User: The site on this transcriptional regulator from Bacillaceae is a mostly helical surface where acidic side chains sit among hydrophobic ones. How can a nanobody cover the greasy parts while giving the charges suitable partners?

Target: MIAKVNYGLSKPTFKHIEAEIYKYKNTVEEIKKLRYNIIQSTPDENVGGGRSGIISNPTEMLATRLDTHKQLEYLEDIVYAIETVYNISPLHFRKLIKLRYWEHPDLNWDDLALEMHCSKKTAQRWRDKIVYNIAEHLGWR

Starting nanobody: QVQLQESGGGLVQPGGSLRLSCAASGTTLSKSHFGWYRQAPGKERELVASIKRDGKTAYAESVEGRFTISRDNVKNTLYLQMNSLKPEDTAMYYCRDLVDFSWGQGTQVTVSS

Predicted complex (target, then binder):
Amino acid sequence: MIAKVNYGLSKPTFKHIEAEIYKYKNTVEEIKKLRYNIIQSTPDENVGGGRSGIISNPTEMLATRLDTHKQLEYLEDIVYAIETVYNISPLHFRKLIKLRYWEHPDLNWDDLALEMHCSKKTAQRWRDKIVYNIAEHLGWR
Amino acid sequence: QVQLQESGGGLVQPGGSLRLSCAASGTTLSKSHFGWYRQAPGKERELVASIKRDGKTAYAESVEGRFTISRDNVKNTLYLQMNSLKPEDTAMYYCRDLVDFSWGQGTQVTVSS
Repeated sequence: MIAKVNYGLSKPTFKHIEAEIYKYKNTVEEIKKLRYNIIQSTPDENVGGGRSGIISNPTEMLATRLDTHKQLEYLEDIVYAIETVYNISPLHFRKLIKLRYWEHPDLNWDDLALEMHCSKKTAQRWRDKIVYNIAEHLGWR
Repeated sequence: QVQLQESGGGLVQPGGSLRLSCAASGTTLSKSHFGWYRQAPGKERELVASIKRDGKTAYAESVEGRFTISRDNVKNTLYLQMNSLKPEDTAMYYCRDLVDFSWGQGTQVTVSS
């Protein structure tokens, strides 16, 4: 029997989603970086002038662009799920996401629950629902 | 370069309807995730509706059942059909790629008698 956590998510999936919430701002910056790199490589077909004897490999360039596009899609799906759940959630879910994952990740559950004006058990139930909602938007189990 | 241009806002009475449009260039709507945001004076921007690459949609509770997000992949245009409008829907409405943080001018929706 494989242990399941709340809402039927596996423990690895639950922890993976939490890690992505923690990294949300870093993921947004990575997307911007990847998009910028695609733009820089696409418009610069004007590599005329002096070649120093280096010949670009079109097959390697195509494979690199395909890998970058797949990585970009993966990251965009994650940001989509977090952005959507955050913005359509009630205010207390938004506050919990900010406190737990973005602004004060060093707070323990007791201190976070005090800040949320609820019990620790209630705050943890709200966290579990948030994680489940994100998993639902990703299609992860 | 991705460019999104909102239109279709205006003044409408409570209970009325509007359809907002967002013309996209430099991107293909079916290849990415898009959404409509709104911002009322003195409030934070909020996502009111989103559409996934695969066409699945999501709505804020305050608009669910009244607003419908859709896209026309031939025209590369995103829509927000807003029905049963209320004064609290008054806001500047923006469309965007969900990870693009630059905001255009938006389109104003005003709901008043």

Expert: The structures and outcomes here are all computed, a model's predictions of binding rather than measurements. Numbering is sequential along each chain, not an antibody scheme.

At the start, the binder's Arg53, Arg96 and Asp97 form salt bridges with the target's Asp77, Glu83 and Arg35, respectively. Binder His33, Lys52 and Leu98 gather around target Tyr80, while Val99 and Phe101 of the CDR3 loop cover a patch that includes target Val28, Ile31 and Val79. The nanobody framework contributes Tyr37 and Leu47.

User: What happens with tyrosine in place of Ser50 and serine in place of Asp97?

Expert: This step ranks worse, so the starting design remains the parent sequence, the best so far and the base for further replacements. Ser50 in CDR2 only grazes target Tyr80 and Thr84, and a ring may not fit there. Serine at 97 gives up the charge that pairs with target Arg35. Either could be responsible, and the variant has no reliable placement on the target from which to read new contacts.

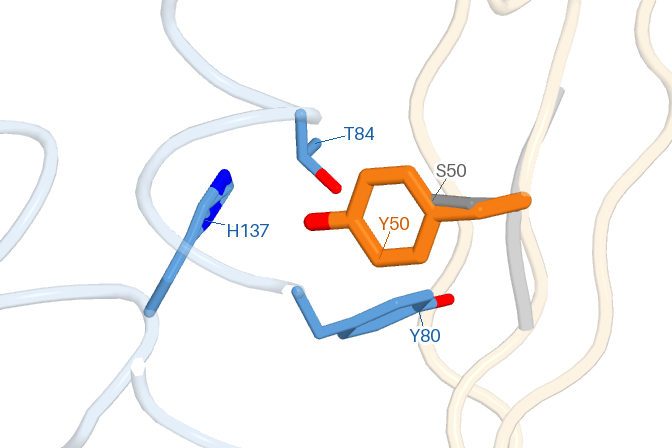
Tyrosine in place of Ser50 near target Tyr80, Thr84 and His137, with the old side chain gray, the new one orange and target residues blue. Dashes in these pictures mark polar contacts in a single prediction; the description keeps to bonds found in a majority of the models.

User: What about lysine in place of His33 and tyrosine in place of Ala58?

Expert: The pair also ranks worse and is dropped. His33 in CDR1 hydrogen-bonds to target Asp77 and rests against Tyr80, while Ala58 in CDR2 lightly meets target Thr84, Ile88 and His137. Lysine might seem a natural partner for an aspartate, but it has a different reach and no flat face, and tyrosine adds considerable bulk. With the variant's position uncertain, these remain possible explanations.

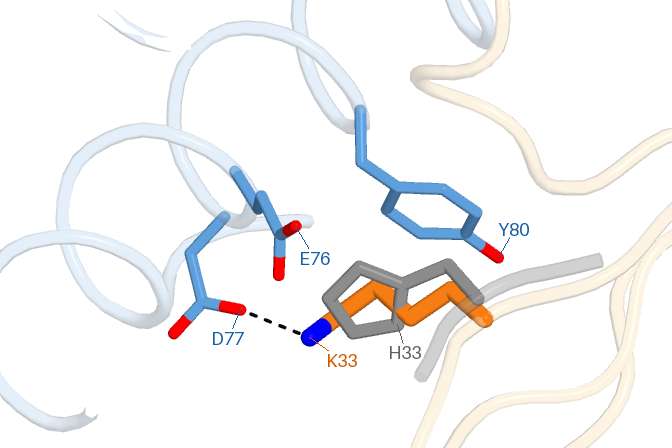
Lysine in place of His33, beside target Glu76, Asp77 and Tyr80.

User: And arginine in place of both Lys52 and Lys56, with leucine in place of Val99?

Expert: It ranks worse, leaving the parent sequence unchanged. In CDR2, Lys52 lies against target Tyr80 and hydrogen-bonds to the backbone of target His137, whereas Lys56 hardly engages. Val99 sits on target Ile31 and Val79. Each replacement keeps the chemical class but enlarges the side chain, so shape may be the problem, though no dependable complex is available to show it.

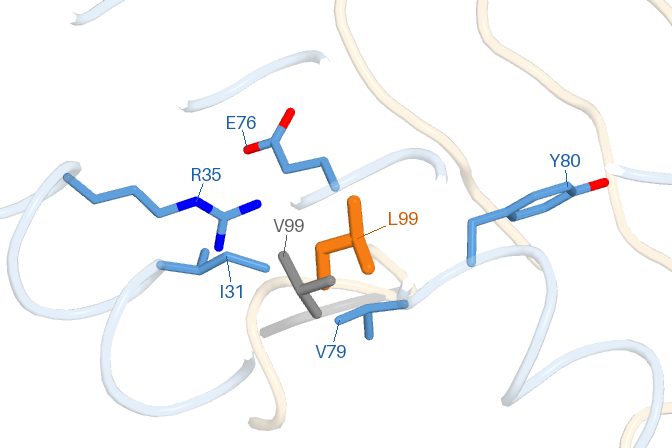
Leucine in place of Val99, among target Ile31, Arg35, Glu76, Val79 and Tyr80.

User: How does phenylalanine in place of Ser50 fare alongside leucine in place of Val99?

Expert: That combination ranks worse than the parent sequence and is not kept. It puts more hydrophobic bulk where serine skims target Tyr80 and Thr84, and where valine already meets target Ile31 and Val79. The new contacts are unresolved. Both aromatic residues tried at 50 belong to losing variants, which suggests crowding, but neither is tested alone.

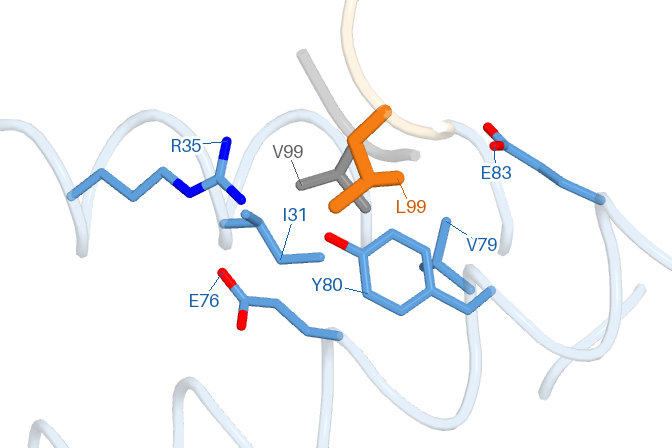
Leucine in place of Val99, with target Ile31, Arg35, Glu76, Val79, Tyr80 and Glu83.

User: What comes of asparagine in place of His33 and aspartate in place of Ala58?

Expert: This design ranks better and becomes the parent sequence. Asn33 stays against target Tyr80, but hydrogen-bonds to the backbone of target Glu76 where histidine bonded to Asp77. Asp58 turns a marginal contact into hydrogen bonds with target Tyr80 and His137, and also presses against Thr84 and His137. Short polar groups plausibly suit the surroundings of the tyrosine, although the credit cannot be divided between them.

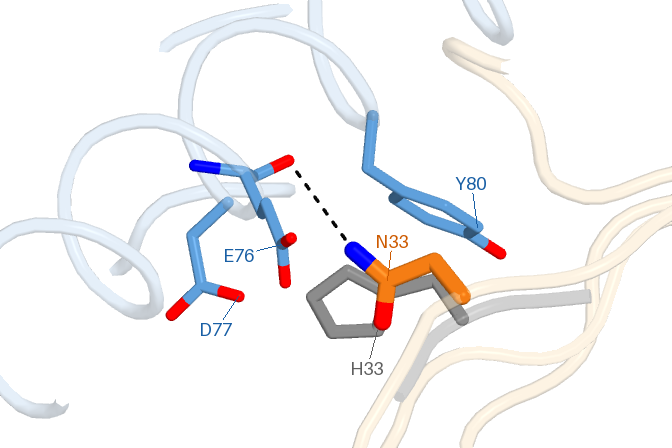
Asparagine in place of His33, next to target Glu76, Asp77 and Tyr80.

User: What about arginine in place of Lys56 and glutamate in place of Asp58?

Expert: The result ranks far worse, and neither replacement carries forward. Lys56 only brushes target Tyr80 and His137, while Asp58 hydrogen-bonds to both. Glutamate keeps the charge, but its extra methylene could misalign those bonds. That is an inference, since the variant cannot be placed with confidence and the arginine may contribute.

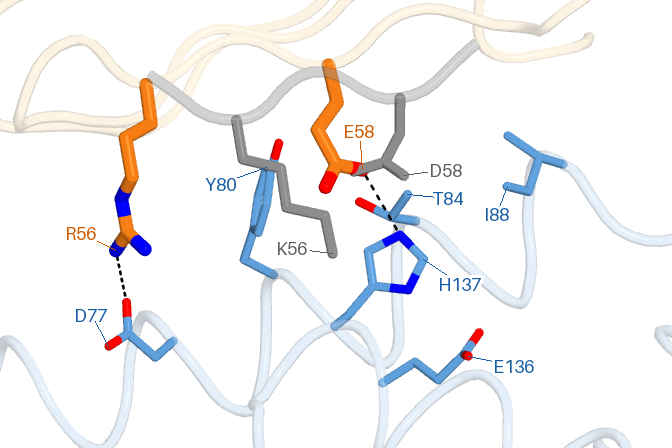
Glutamate in place of Asp58 and arginine in place of Lys56, near target Tyr80, Thr84 and His137.

User: What does serine in place of Val99 do alone?

Expert: It ranks far worse, so the parent sequence keeps its valine. Here the cost belongs to a single replacement. Serine is smaller and polar, and probably gives up valine's hydrophobic contact with target Ile31 and Val79 without compensation in this background. No trustworthy arrangement emerges to show where it sits.

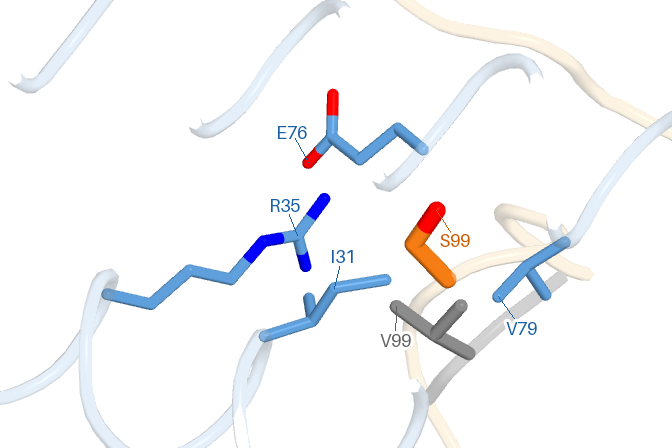
Serine in place of Val99, with target Ile31, Arg35, Glu76 and Val79.

User: And asparagine in place of Lys56 together with serine in place of Val99?

Expert: Again the design ranks far worse and is set aside, with its contacts uncertain. Valine's cover for target Ile31 and Val79 is removed as before, and exchanging the lysine at the fringe of target Tyr80 and His137 for a neutral amide brings no rescue.

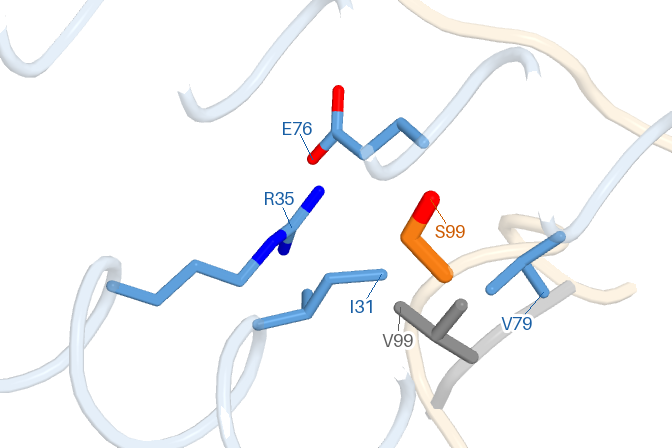
Serine in place of Val99, shown against target Ile31, Arg35, Glu76 and Val79.

User: How about alanine in place of Asp58, with serine in place of both Val99 and Asp100?

Expert: This step ranks better, and all three replacements enter the parent sequence. Ser99 lies against target Glu76 and hydrogen-bonds to it, instead of meeting Ile31 and Val79. Ser100 just reaches target Arg35, where the aspartate had no lasting contact. Ala58 gives up the hydrogen bonds to target Tyr80 and His137.

Contacts shift elsewhere too. Binder Asn33 gains a hydrogen bond to target Asp77, binder Leu47 settles on target Thr84, and binder Arg96 regains its salt bridge to target Glu83, while binder Asp97 loses its bridge to target Arg35. Shedding two negative charges may ease the approach to this acidic surface and let Ser99 find a partner. The same serine loses with both aspartates present, so its context matters, though which removal counts most is unknown.

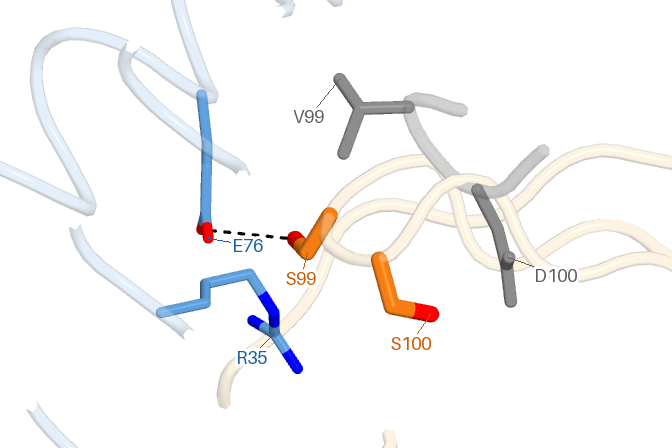
Serine in place of Val99 and Asp100, near target Arg35 and Glu76, with the old binder laid onto the new pose.

User: What follows from proline in place of Lys31 and glycine in place of Asn33?

Expert: These CDR1 replacements rank far worse and are discarded. Lys31 has only a glancing contact with target Glu76, but Asn33 bonds to target Asp77 and leans on Tyr80. Glycine removes that side chain, and both glycine and proline can alter a loop's shape. The predicted complex is too uncertain to separate these effects.

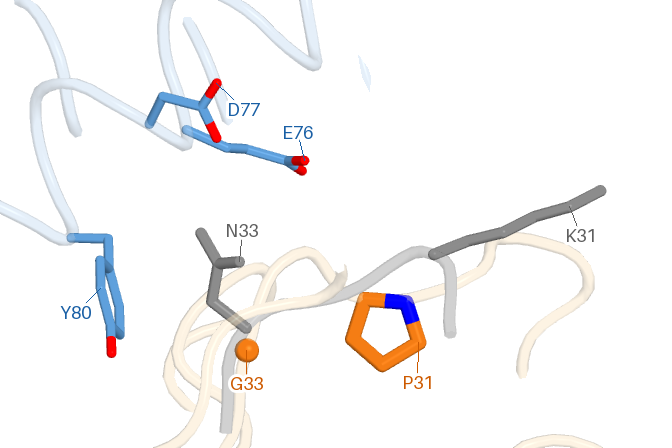
Glycine in place of Asn33 and proline in place of Lys31, by target Glu76, Asp77 and Tyr80.

User: And tyrosine in place of Ile51 with serine in place of Arg53?

Expert: That ranks far worse too, so the parent sequence stands. Arg53 in CDR2 lies along target Glu73 and forms salt bridges with Glu76 and Asp77, and serine has neither the charge nor the reach to do so. This is a likely cause, but the new geometry is unsettled, and a ring at 51, where isoleucine scarcely meets target Tyr80, could also disturb the loop.

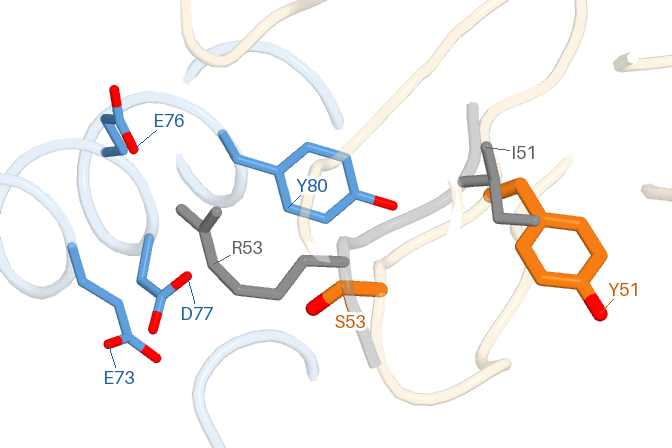
Serine in place of Arg53 and tyrosine in place of Ile51, facing target Glu73, Glu76, Asp77 and Tyr80.

User: What about methionine in place of Phe34 and asparagine in place of Ile51?

Expert: The pair ranks better and gives the new parent sequence. Met34 in CDR1 makes faint contact with target Tyr80, whereas phenylalanine had no steady partner on the target, and Asn51 grazes that tyrosine just as isoleucine did. These contacts do not explain the gain.

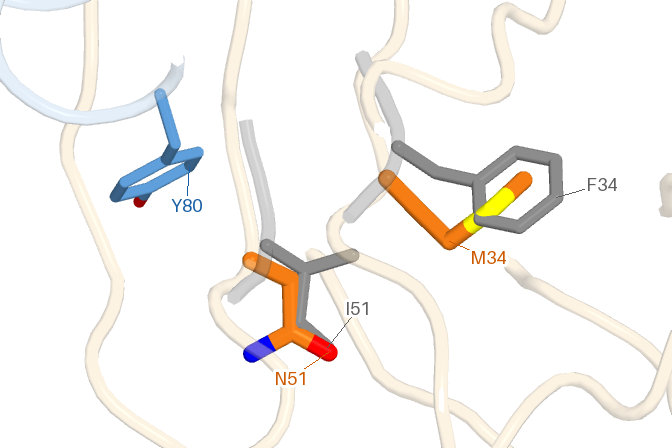
Asparagine in place of Ile51 and methionine in place of Phe34, near target Tyr80.

User: How do serine in place of Asn33 and isoleucine in place of both Ser50 and Asn51 fare?

Expert: Together they rank far worse, and none is retained. In the parent sequence, Asn33 hydrogen-bonds to target Asp77 and the backbone of Glu76, and Ser50 now hydrogen-bonds to target Tyr80 and Thr84. Serine at 33 may fall short, and isoleucine at 50 has no hydroxyl to offer. Position 51 also reverts, undoing part of the previous step. Without a credible placement, the loss cannot be traced further.

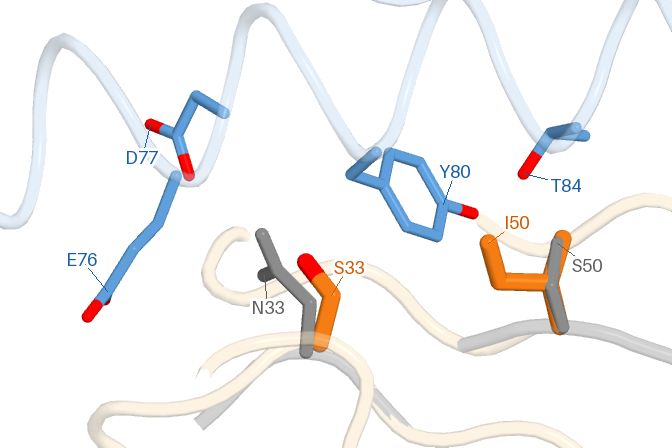
Isoleucine in place of Ser50 and serine in place of Asn33, near target Glu76, Asp77, Tyr80 and Thr84, with the variant laid onto the earlier design's pose.

User: What does methionine in place of Leu98 do?

Expert: It ranks better and joins the parent sequence. This CDR3 position rests on target Tyr80 and Glu83 both before and after, while the binder's framework Tyr37 gains packing and a hydrogen bond with target Asn87. Methionine is unbranched and flexible, so it may fit the same surface in a way that lets the framework settle closer.

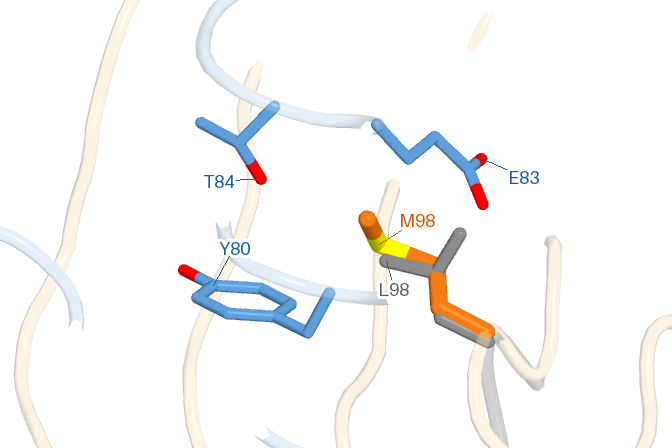
Methionine in place of Leu98, against target Tyr80, Glu83 and Thr84.

User: And phenylalanine in place of Met98 with leucine in place of Phe101?

Expert: This variant ranks far worse and is dropped. Phe98 still meets target Tyr80 and Glu83. However, Phe101 spans target Val28, Ile31, Lys32 and Val79, and leucine retains only Lys32. Binder Lys52 also loses its backbone hydrogen bond to target Tyr80. Uncovering the hydrophobic patch is a plausible cause, though the rigid ring at 98 may share the blame.

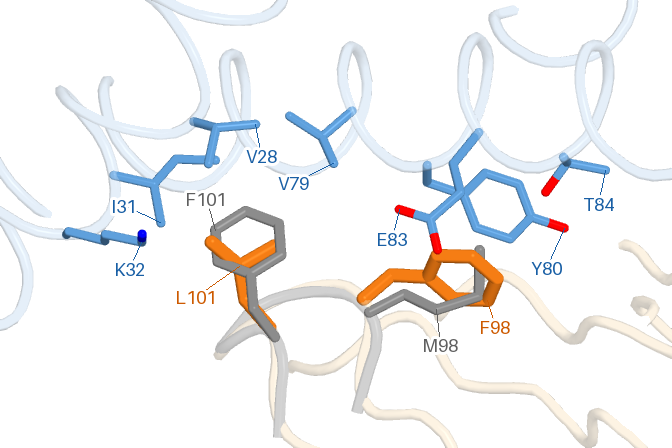
Leucine in place of Phe101 and phenylalanine in place of Met98, with target Val28, Ile31, Lys32, Val79, Tyr80 and Glu83.

User: Which design is best overall?

Expert: The one from the step that puts methionine in place of Leu98. It ranks far better than the start and has a confidently predicted interface. It differs from the starting nanobody by Asn33, Met34, Asn51, Met98, Ser99 and Ser100.

Final nanobody: QVQLQESGGGLVQPGGSLRLSCAASGTTLSKSNMGWYRQAPGKERELVASNKRDGKTAYAESVEGRFTISRDNVKNTLYLQMNSLKPEDTAMYYCRDMSSFSWGQGTQVTVSS

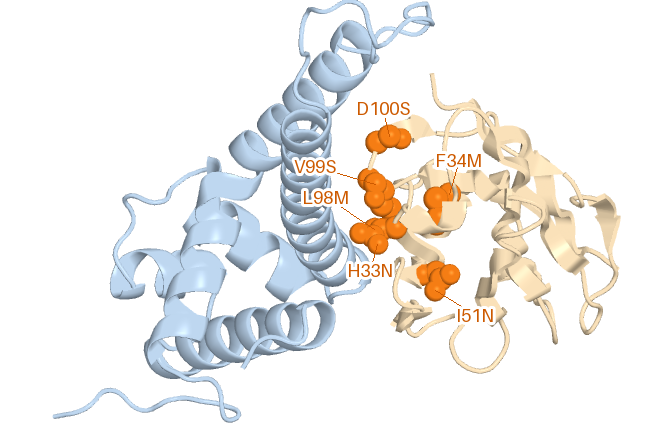
The whole final complex, with the target pale blue, the binder pale orange and side chains that differ from the start as orange spheres.

User: So what does this target want from a binder?

Expert: The predictions favor surrounding target Tyr80 with compact hydrogen-bonding residues, binder Asn33 and Ser50, and flexible ones, Lys52 and Met98. They favor positive charge opposite the acids, with binder Arg53 at target Glu76 and Asp77 and binder Arg96 at target Glu83. A broad aromatic side chain at binder position 101 covers the hydrophobic patch, and framework Tyr37 and Leu47 extend the interface toward target Asn87. Binder Ser99 supplies a hydrogen bond to target Glu76, but is favored only in the company of Ala58 and Ser100.

The predictions argue against bulk at binder position 50, glycine, serine or lysine at 33, and giving up Arg53 or Phe101, although each of those warnings comes from replacements made in combination.